A histidine on one helix of the target, a DUF2383 domain-containing protein from Flavobacteriaceae, offers a ring that can both pack against side chains and form hydrogen bonds. It belongs to a largely helical site of charged, polar and hydrophobic residues, and the binder modelled against that site is a nanobody (VHH). Nothing here has been measured at the bench: structures and changes in binding alike are computed.

Target sequence: MKTTLEEAKENSHEDIVNHLQQLLEKNYDAEAGYKKAMTDADSSQLKNFLKQQAVLRNRFATELDKEIRDLNETPKEKGSVTGSLHRTWIDIKTAVTGNDDEAVLEECIRGEKASVSEYEDALTNQQFPPKIQHTLTKQVDEVKATLHKVKSLEDLKD

Starting nanobody: EVQLVESGGGVVQPGGSLRLSCAASGFNFNLFEMSWVRQAPGKGPEWVSSILGYTGTTMYADSVKGRFTISRDNSKNTLYLQMNSLRPEDTALYYCAKDAVLDLEAARSSQGTLVTVSS

Predicted structure:
């Protein structure tokens, strides 16, 4: 029979893995949303931005996949049955059909802000091992850097 | 509960300098972006500068680049803004914020410190 301490340690592991799996799914959803928006957008500057964001989100997912494997758990895969698209990135797909690049970018910014909130909720509510905390903090710092640089289509020049 | 207390504001002539401080508590300060935001009379809030939590990367609005320097001391849970070469248009209520990138209006959780630049 497990002691109360052993049960608490097991629960912390499960909570850590659950947070990582949720963030992994959200990054897969973001990557998919950016890829679809990239093919449907009109402006070459917007297409390039969306491509860069898709690549970034794929890298985040790869890093989270590795952290989950290092905890001896099986990471969720792209498009798994339990990995339904999160509401945040569904709106980006809808905006692309409107043929309005500024509206597409506004939805991307909203989605990136939602990502920041999700990372920071995890970091506030769960104590992660130092390596994982580093990974999550670095990923959200990159999202925040983008949000500070890009507020409208005019910011995509250069 | 997140608590932020600003200090260091005052009246200064154009060309002068001020250093603002922000004492933070109620959260793990070193993990989060911290920002300075200002609000001039009759205007909406304006983002001034941010410093990222882990990387320490600093960012500035074009209007203050080269004149202002943001820094943080994670051991003291304190954020700083060194303001040099002050101009009348820098006159504003300055406040620090956690996560100003999310919503500039909603990020304010403090009273701020008034900076007045006039001859």
């Amino acid at each position: 029979m497990k002691t109360t301490l052993e049960e608490a340690k097991e629960n912390s592991h499960e909570d850590i893995v659950n947070h990582l799996q949720q963030l992994l799914e959200k990054n897969y959803d973001a990557e998919a949303g950016y890829k679809k928006a990239m093919t449907d957008a009109d402006s070459s500057q917007l297409k390039n931005f969306l491509k860069q964001q898709a690549v970034l989100r794929n890298r985040f997912a790869t890093e989270l996949d590795k952290e989950i494997r290092d905890l001896n758990e099986t990471p969720k895969e792209k498009g798994s049955v339990t990995g339904s698209l999160h509401r945040t990135w569904i709106d980006i797909k809808t905006a692309v059909t409107g043929n309005d690049d500024e509206a597409v970018l506004e939805e991307c910014i909203r989605g990136e802000k939602a990502s920041v909130s999700e990372y920071e909720d995890a970091l506030t509510n769960q104590q992660f091992p130092p390596k994982i905390q580093h990974t999550l903090t670095k990923q959200v710092d990159e999202v925040k850097a983008t949000l500070h640089k890009v507020k409208s289509l005019e910011d995509l020049k250069d | 509960e997140v608590q932020l207390v600003e200090s260091g504001g005052g009246v200064v002539q154009p060309g002068g300098s001020l250093r603002l401080s922000c004492a933070a508590s109620g959260f793990n300060f070193n993990l989060f972006e911290m920002s300075w935001v200002r609000q001039a009379p009759g205007k909406g809030p304006e983002w001034v500068s941010s410093i990222l939590g882990y990387t320490g990367t600093t960012m500035y609005a074009d209007s203050v680049k080269g004149r202002f320097t943001i820094s943080r001391d994670n051991s003291k849970n304190t954020l700083y803004l060194q303001m040099n070469s002050l101009r009348p248009e820098d006159t504003a209520l300055y406040y620090c914020a956690k996560d100003a990138v999310l919503d500039l209006e909603a990020a304010r959780s403090s009273q701020g410190t008034l900076v007045t630049v006039s001859s």

Residues are numbered sequentially along each chain, not by an antibody scheme. Each round alters the baseline, meaning the best design so far, and is judged against it.

Problem: The binder's Y54 lies against target H134 and T137, hydrogen-bonds to H134 and has a backbone hydrogen bond with D141. What does Y54K do?

Solution: Computed binding goes down, and the baseline stays. K54 still touches H134 and T137 but makes neither hydrogen bond, which suggests that a flexible lysine fills the space without holding the polar contacts in place.

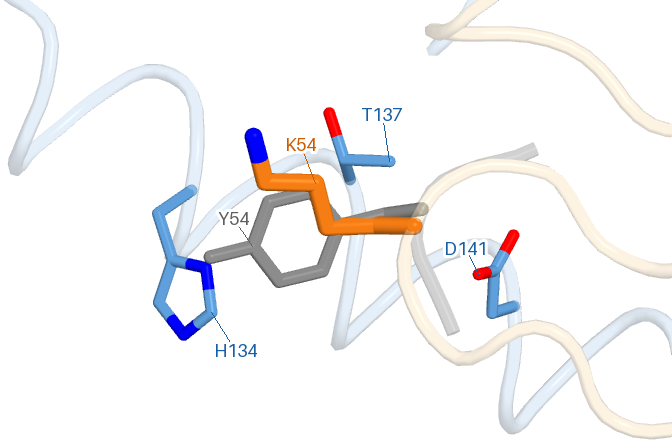
Y54K with target H134, T137 and D141, showing the old side chain in gray, the new one in orange and target residues in blue. In every panel, a dashed line is a polar contact in that particular model; a bond that most other predictions lack is treated as absent in the text.

Problem: L52 of the binder rests against target D141 and K144. How does L52H fare?

Solution: It is predicted to impair binding severely, so L52 stays. The variant cannot be placed reliably, leaving no contacts to inspect. A rigid, polar ring may fit poorly where leucine sits.

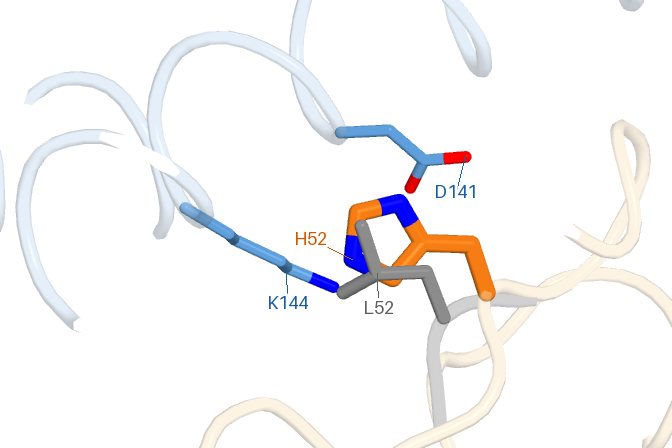
L52H beside target D141 and K144.

Problem: The binder's L31 contacts target Q133. What follows from L31E?

Solution: This substitution is expected to reduce affinity and is dropped. E31 only grazes target L123 and Q133, probably because a carboxylate prefers water to packing near a leucine.

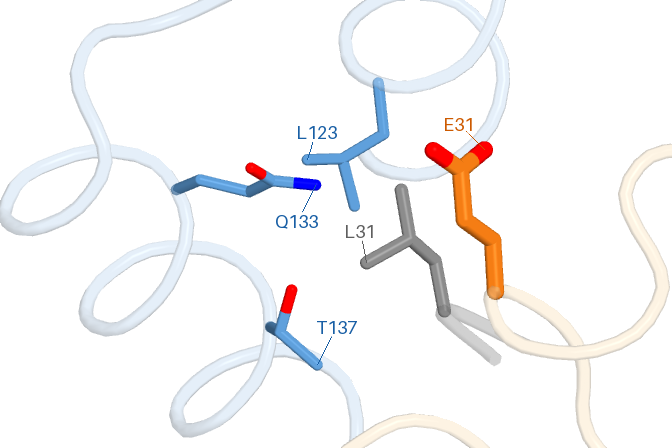
L31E with target L123, Q133 and T137.

Problem: Binder L102 nestles against target K113 and V116 and shares a backbone hydrogen bond with K113. What is the effect of L102D?

Solution: Computed binding goes down sharply, and L102 remains. No dependable complex emerges. Although an aspartate could in principle pair with K113, the nonpolar surface of V116 and the lysine's carbon chain seems to call for a hydrophobic partner.

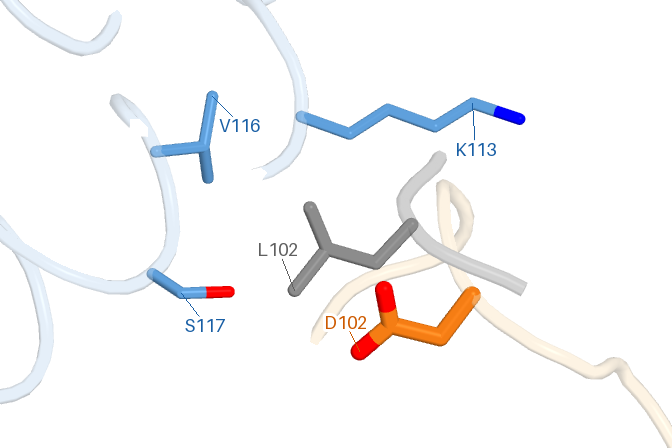
L102D near target K113, V116 and S117.

Problem: L31I replaces the binder leucine that touches target Q133 with its isomer. How does the design respond?

Solution: The substitution is predicted to improve binding, and I31 enters the baseline. Its contact is now with target L123. Moving the branch point apparently directs the side chain toward a hydrophobic partner that suits it better than glutamine.

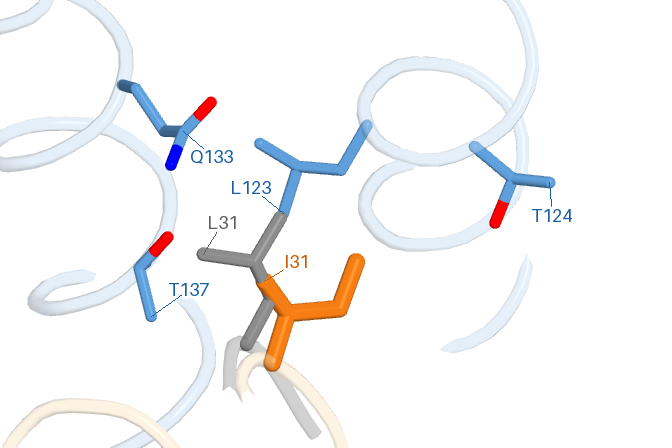
L31I among target L123, T124, Q133 and T137.

Problem: What happens with L102V, at the binder leucine that covers target K113 and V116 and has a backbone hydrogen bond with K113?

Solution: Valine is expected to reduce affinity, so leucine is retained. V102 keeps the V116 contact but loses both interactions with K113, while binder I31 picks up a contact with target Q133. Hydrophobicity alone seems insufficient here, and leucine's reach probably matters too.

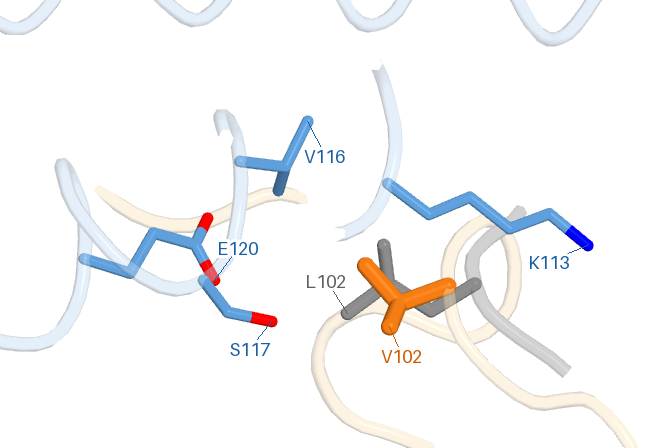
L102V with target K113, V116, S117 and E120.

Problem: The binder's I31 leans on target L123. What comes of I31V?

Solution: Computed binding goes down, leaving I31 in place. V31 touches target Q133 instead of L123. Elsewhere, binder Y54 loses its hydrogen bond to target H134, and binder L102 its backbone bond with target K113. Isoleucine's extra carbon may help seat the wider interface.

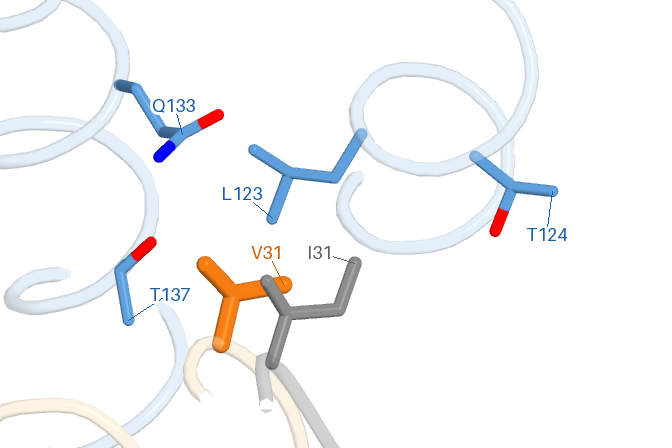
I31V alongside target L123, T124, Q133 and T137.

Problem: Binder D99 forms a salt bridge with target K144 but also sits near the like charge of target E120. Which way does D99H tip the balance?

Solution: It is predicted to impair binding greatly and is not kept. H99 hydrogen-bonds to E120, the salt bridge disappears and the nanobody shifts on the target. Pairing with K144 appears to be worth more than relief from the repulsion.

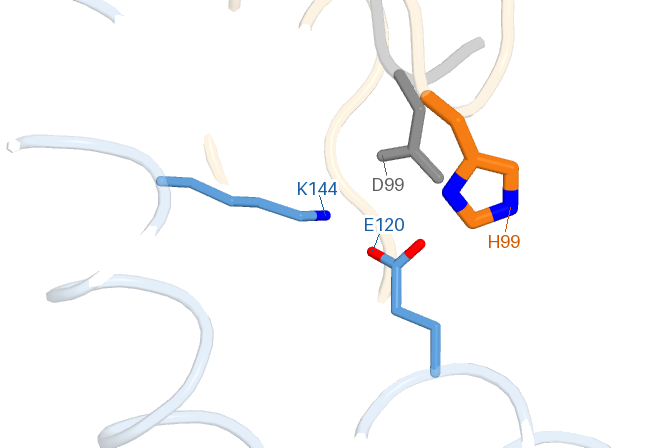
D99H with target E120 and K144.

Problem: The binder's T55 packs against target D141 and makes both side-chain and backbone hydrogen bonds with it. What does T55S bring?

Solution: This round is expected to reduce affinity steeply, and T55 stays. The model finds no trustworthy placement for the variant. Serine keeps the hydroxyl, so threonine's methyl group may be what supplies packing and orients that hydroxyl toward D141.

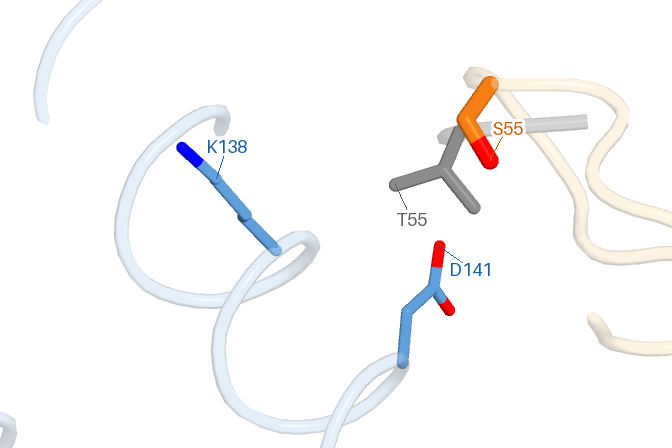
T55S, laid onto the earlier design's pose, with target K138 and D141.

Problem: Binder E33 touches target K144 and H148 and hydrogen-bonds to that histidine, while binder L52 meets target D141 and K144. How does E33N+L52D turn out?

Solution: Computed binding goes far down, and neither substitution is carried forward. The binding geometry is too uncertain to read. Asparagine may be too short to reach H148, and D52 may repel D141, but this round cannot separate the two effects.

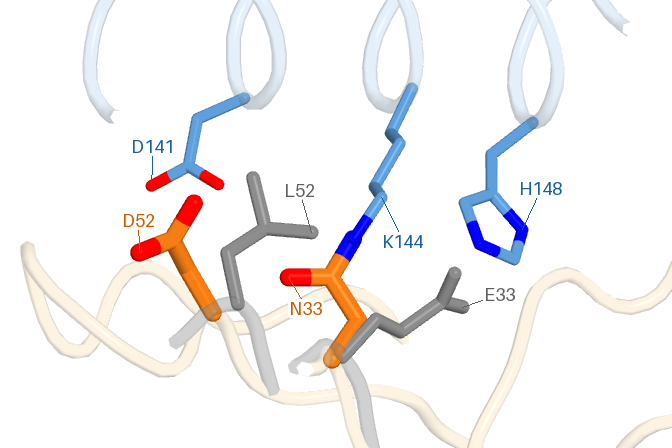
E33N+L52D, laid onto the earlier design's pose, with target D141, K144 and H148.

Problem: G53 of the binder makes only glancing contact with target D141. What is the result of G53R?

Solution: Arginine is predicted to impair binding, so the baseline is unchanged. R53 gains packing against target T137 and a backbone hydrogen bond with D141, so the contacts do not explain the loss. Accommodating so large a side chain may carry a cost.

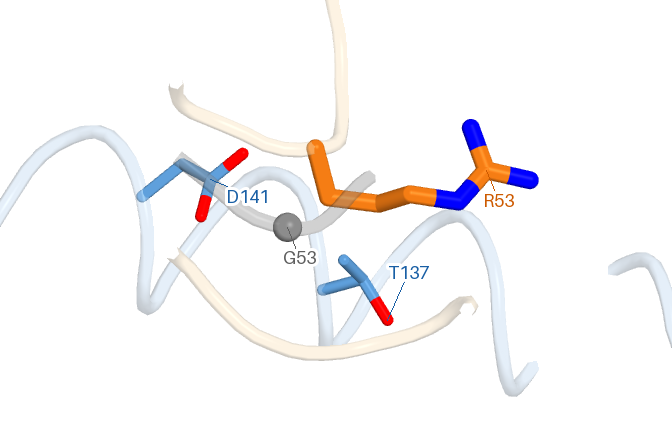
G53R next to target T137 and D141.

Problem: Binder S50 brushes target H148, and binder Y54 lies on target H134 and T137, with hydrogen bonds to H134 and D141. What does S50Q+Y54E do?

Solution: The pair is expected to reduce affinity substantially and is discarded. No reliable arrangement of the complex is found. E54 would bring negative charge near D141, and Q50 might crowd H148. Either or both could be responsible.

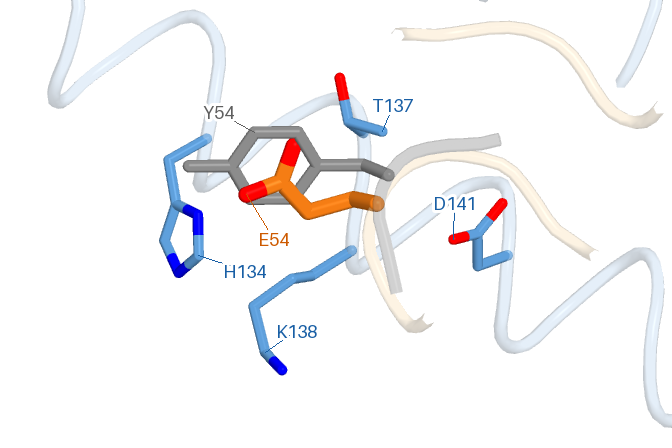
Y54E with target H134, T137, K138 and D141.

Problem: E33V changes the binder glutamate that lies against target K144 and H148 and hydrogen-bonds to the latter. Where does computed binding go?

Solution: It goes down a long way, and E33 is kept. The variant has no convincing position on the target. Valine is short and its side chain cannot hydrogen-bond, so this position plausibly needs glutamate's length and polar tip.

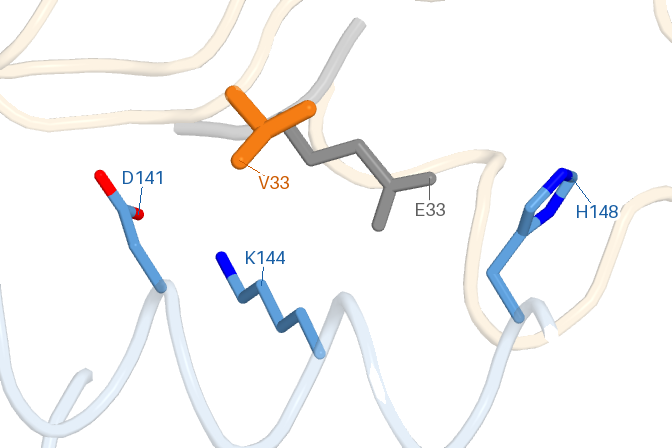
E33V beside target D141, K144 and H148.

Problem: Binder Y54 packs against target H134 and T137 and bonds to H134 and D141, while binder M59 rests on target H148. How does Y54T+M59L compare with the baseline?

Solution: Together the substitutions are expected to enhance affinity, and both are adopted. T54 gives up the hydrogen bond to H134 but keeps the other contacts, adding a hydrogen bond to T137 and packing against target K138. L59 still rests on H148, and binder I31 now also reaches T137. A compact threonine may fit this helix more closely, though this round alone cannot assign the credit.

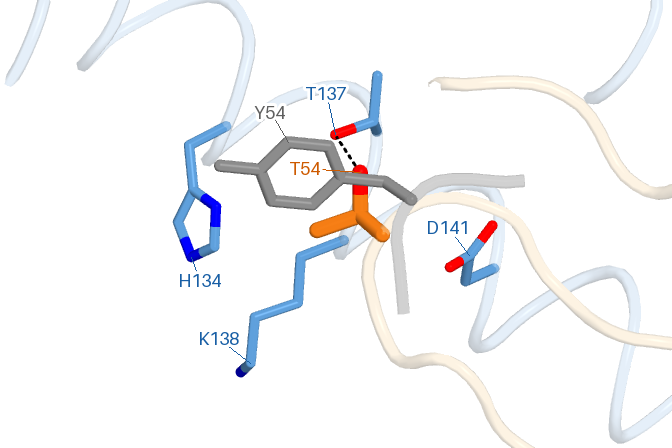
Y54T among target H134, T137, K138 and D141.

Problem: The binder's T54 touches target H134, T137 and K138, with a hydrogen bond to T137 and a backbone one with D141. What does T54Y do while L59 stays in place?

Solution: Restoring tyrosine is predicted to impair binding, so T54 remains. Y54 only packs against H134 and T137, and binder I31 loses touch with T137. This isolates a benefit of threonine when L59 is present, probably from its close fit and hydrogen bonding. The separate effect of M59L is unknown.

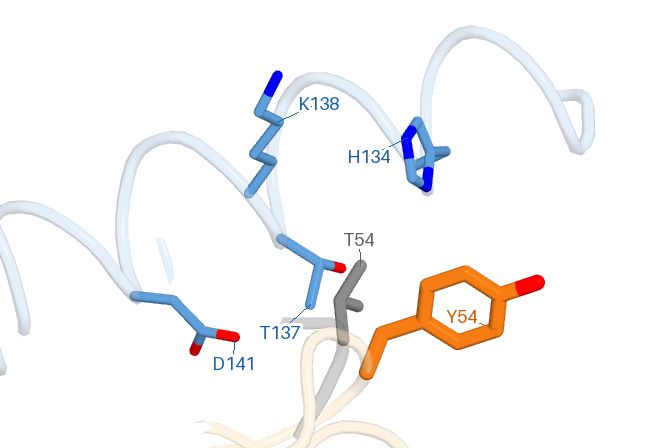
T54Y with target H134, T137, K138 and D141.

Problem: Binder G53 scarcely meets target D141. What follows from G53A?

Solution: Computed binding goes up, and A53 joins the baseline. It forms a backbone hydrogen bond with D141, although binder S50 loses a hydrogen bond to target H148 and binder L52 loses contact with target K144. Arginine makes the same backbone bond, so that bond cannot be the whole explanation. Alanine may steady the loop without adding much bulk.

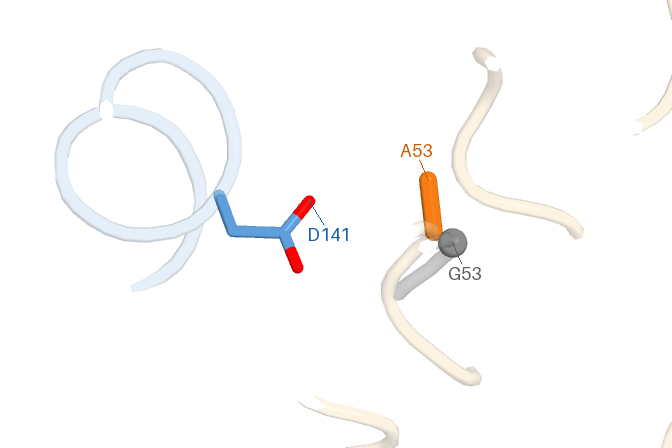
G53A next to target D141.

The best design overall carries L31I+G53A+Y54T+M59L. Its predicted binding is far better than that of the starting nanobody, and its interface is modelled with confidence.

Final nanobody: EVQLVESGGGVVQPGGSLRLSCAASGFNFNIFEMSWVRQAPGKGPEWVSSILATTGTTLYADSVKGRFTISRDNSKNTLYLQMNSLRPEDTALYYCAKDAVLDLEAARSSQGTLVTVSS

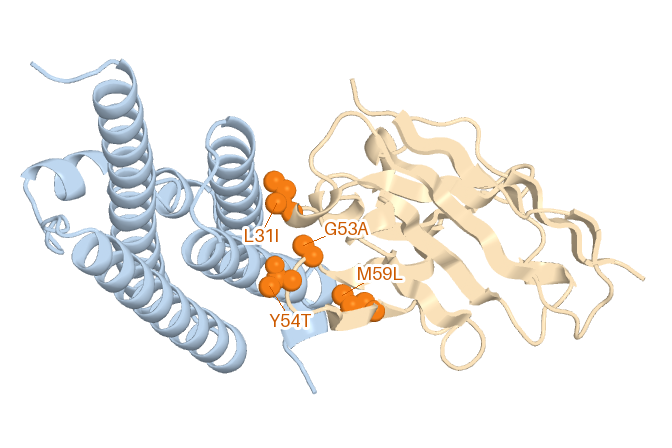
The whole final complex, with the target in pale blue, the binder in pale orange and the side chains that differ from the start as orange spheres.

The predictions favor a binder that fits closely along the target helix running through T137, D141, K144 and H148. Around target D141, they prefer leucine at binder position 52, a small alanine at 53 and threonines at 54 and 55, which combine compact packing with hydrogen bonds. Around target K144 and H148, they favor the binder's acidic D99 for the salt bridge and E33 for the bond to the histidine. Binder W47, L59 and V101 also surround H148, and binder F32 meets target E120, but none of these is tested alone.

Hydrophobic side chains of suitable shape and reach complete the modelled interface: isoleucine at binder position 31 for target L123 and T137, and leucine at 102 for target K113 and V116. The predictions argue against acids or the shorter valine at either position, and against histidine at 52, arginine at 53 and lysine at 54. They also strongly disfavor trading E33 for valine or D99 for histidine, or removing even the methyl group of T55.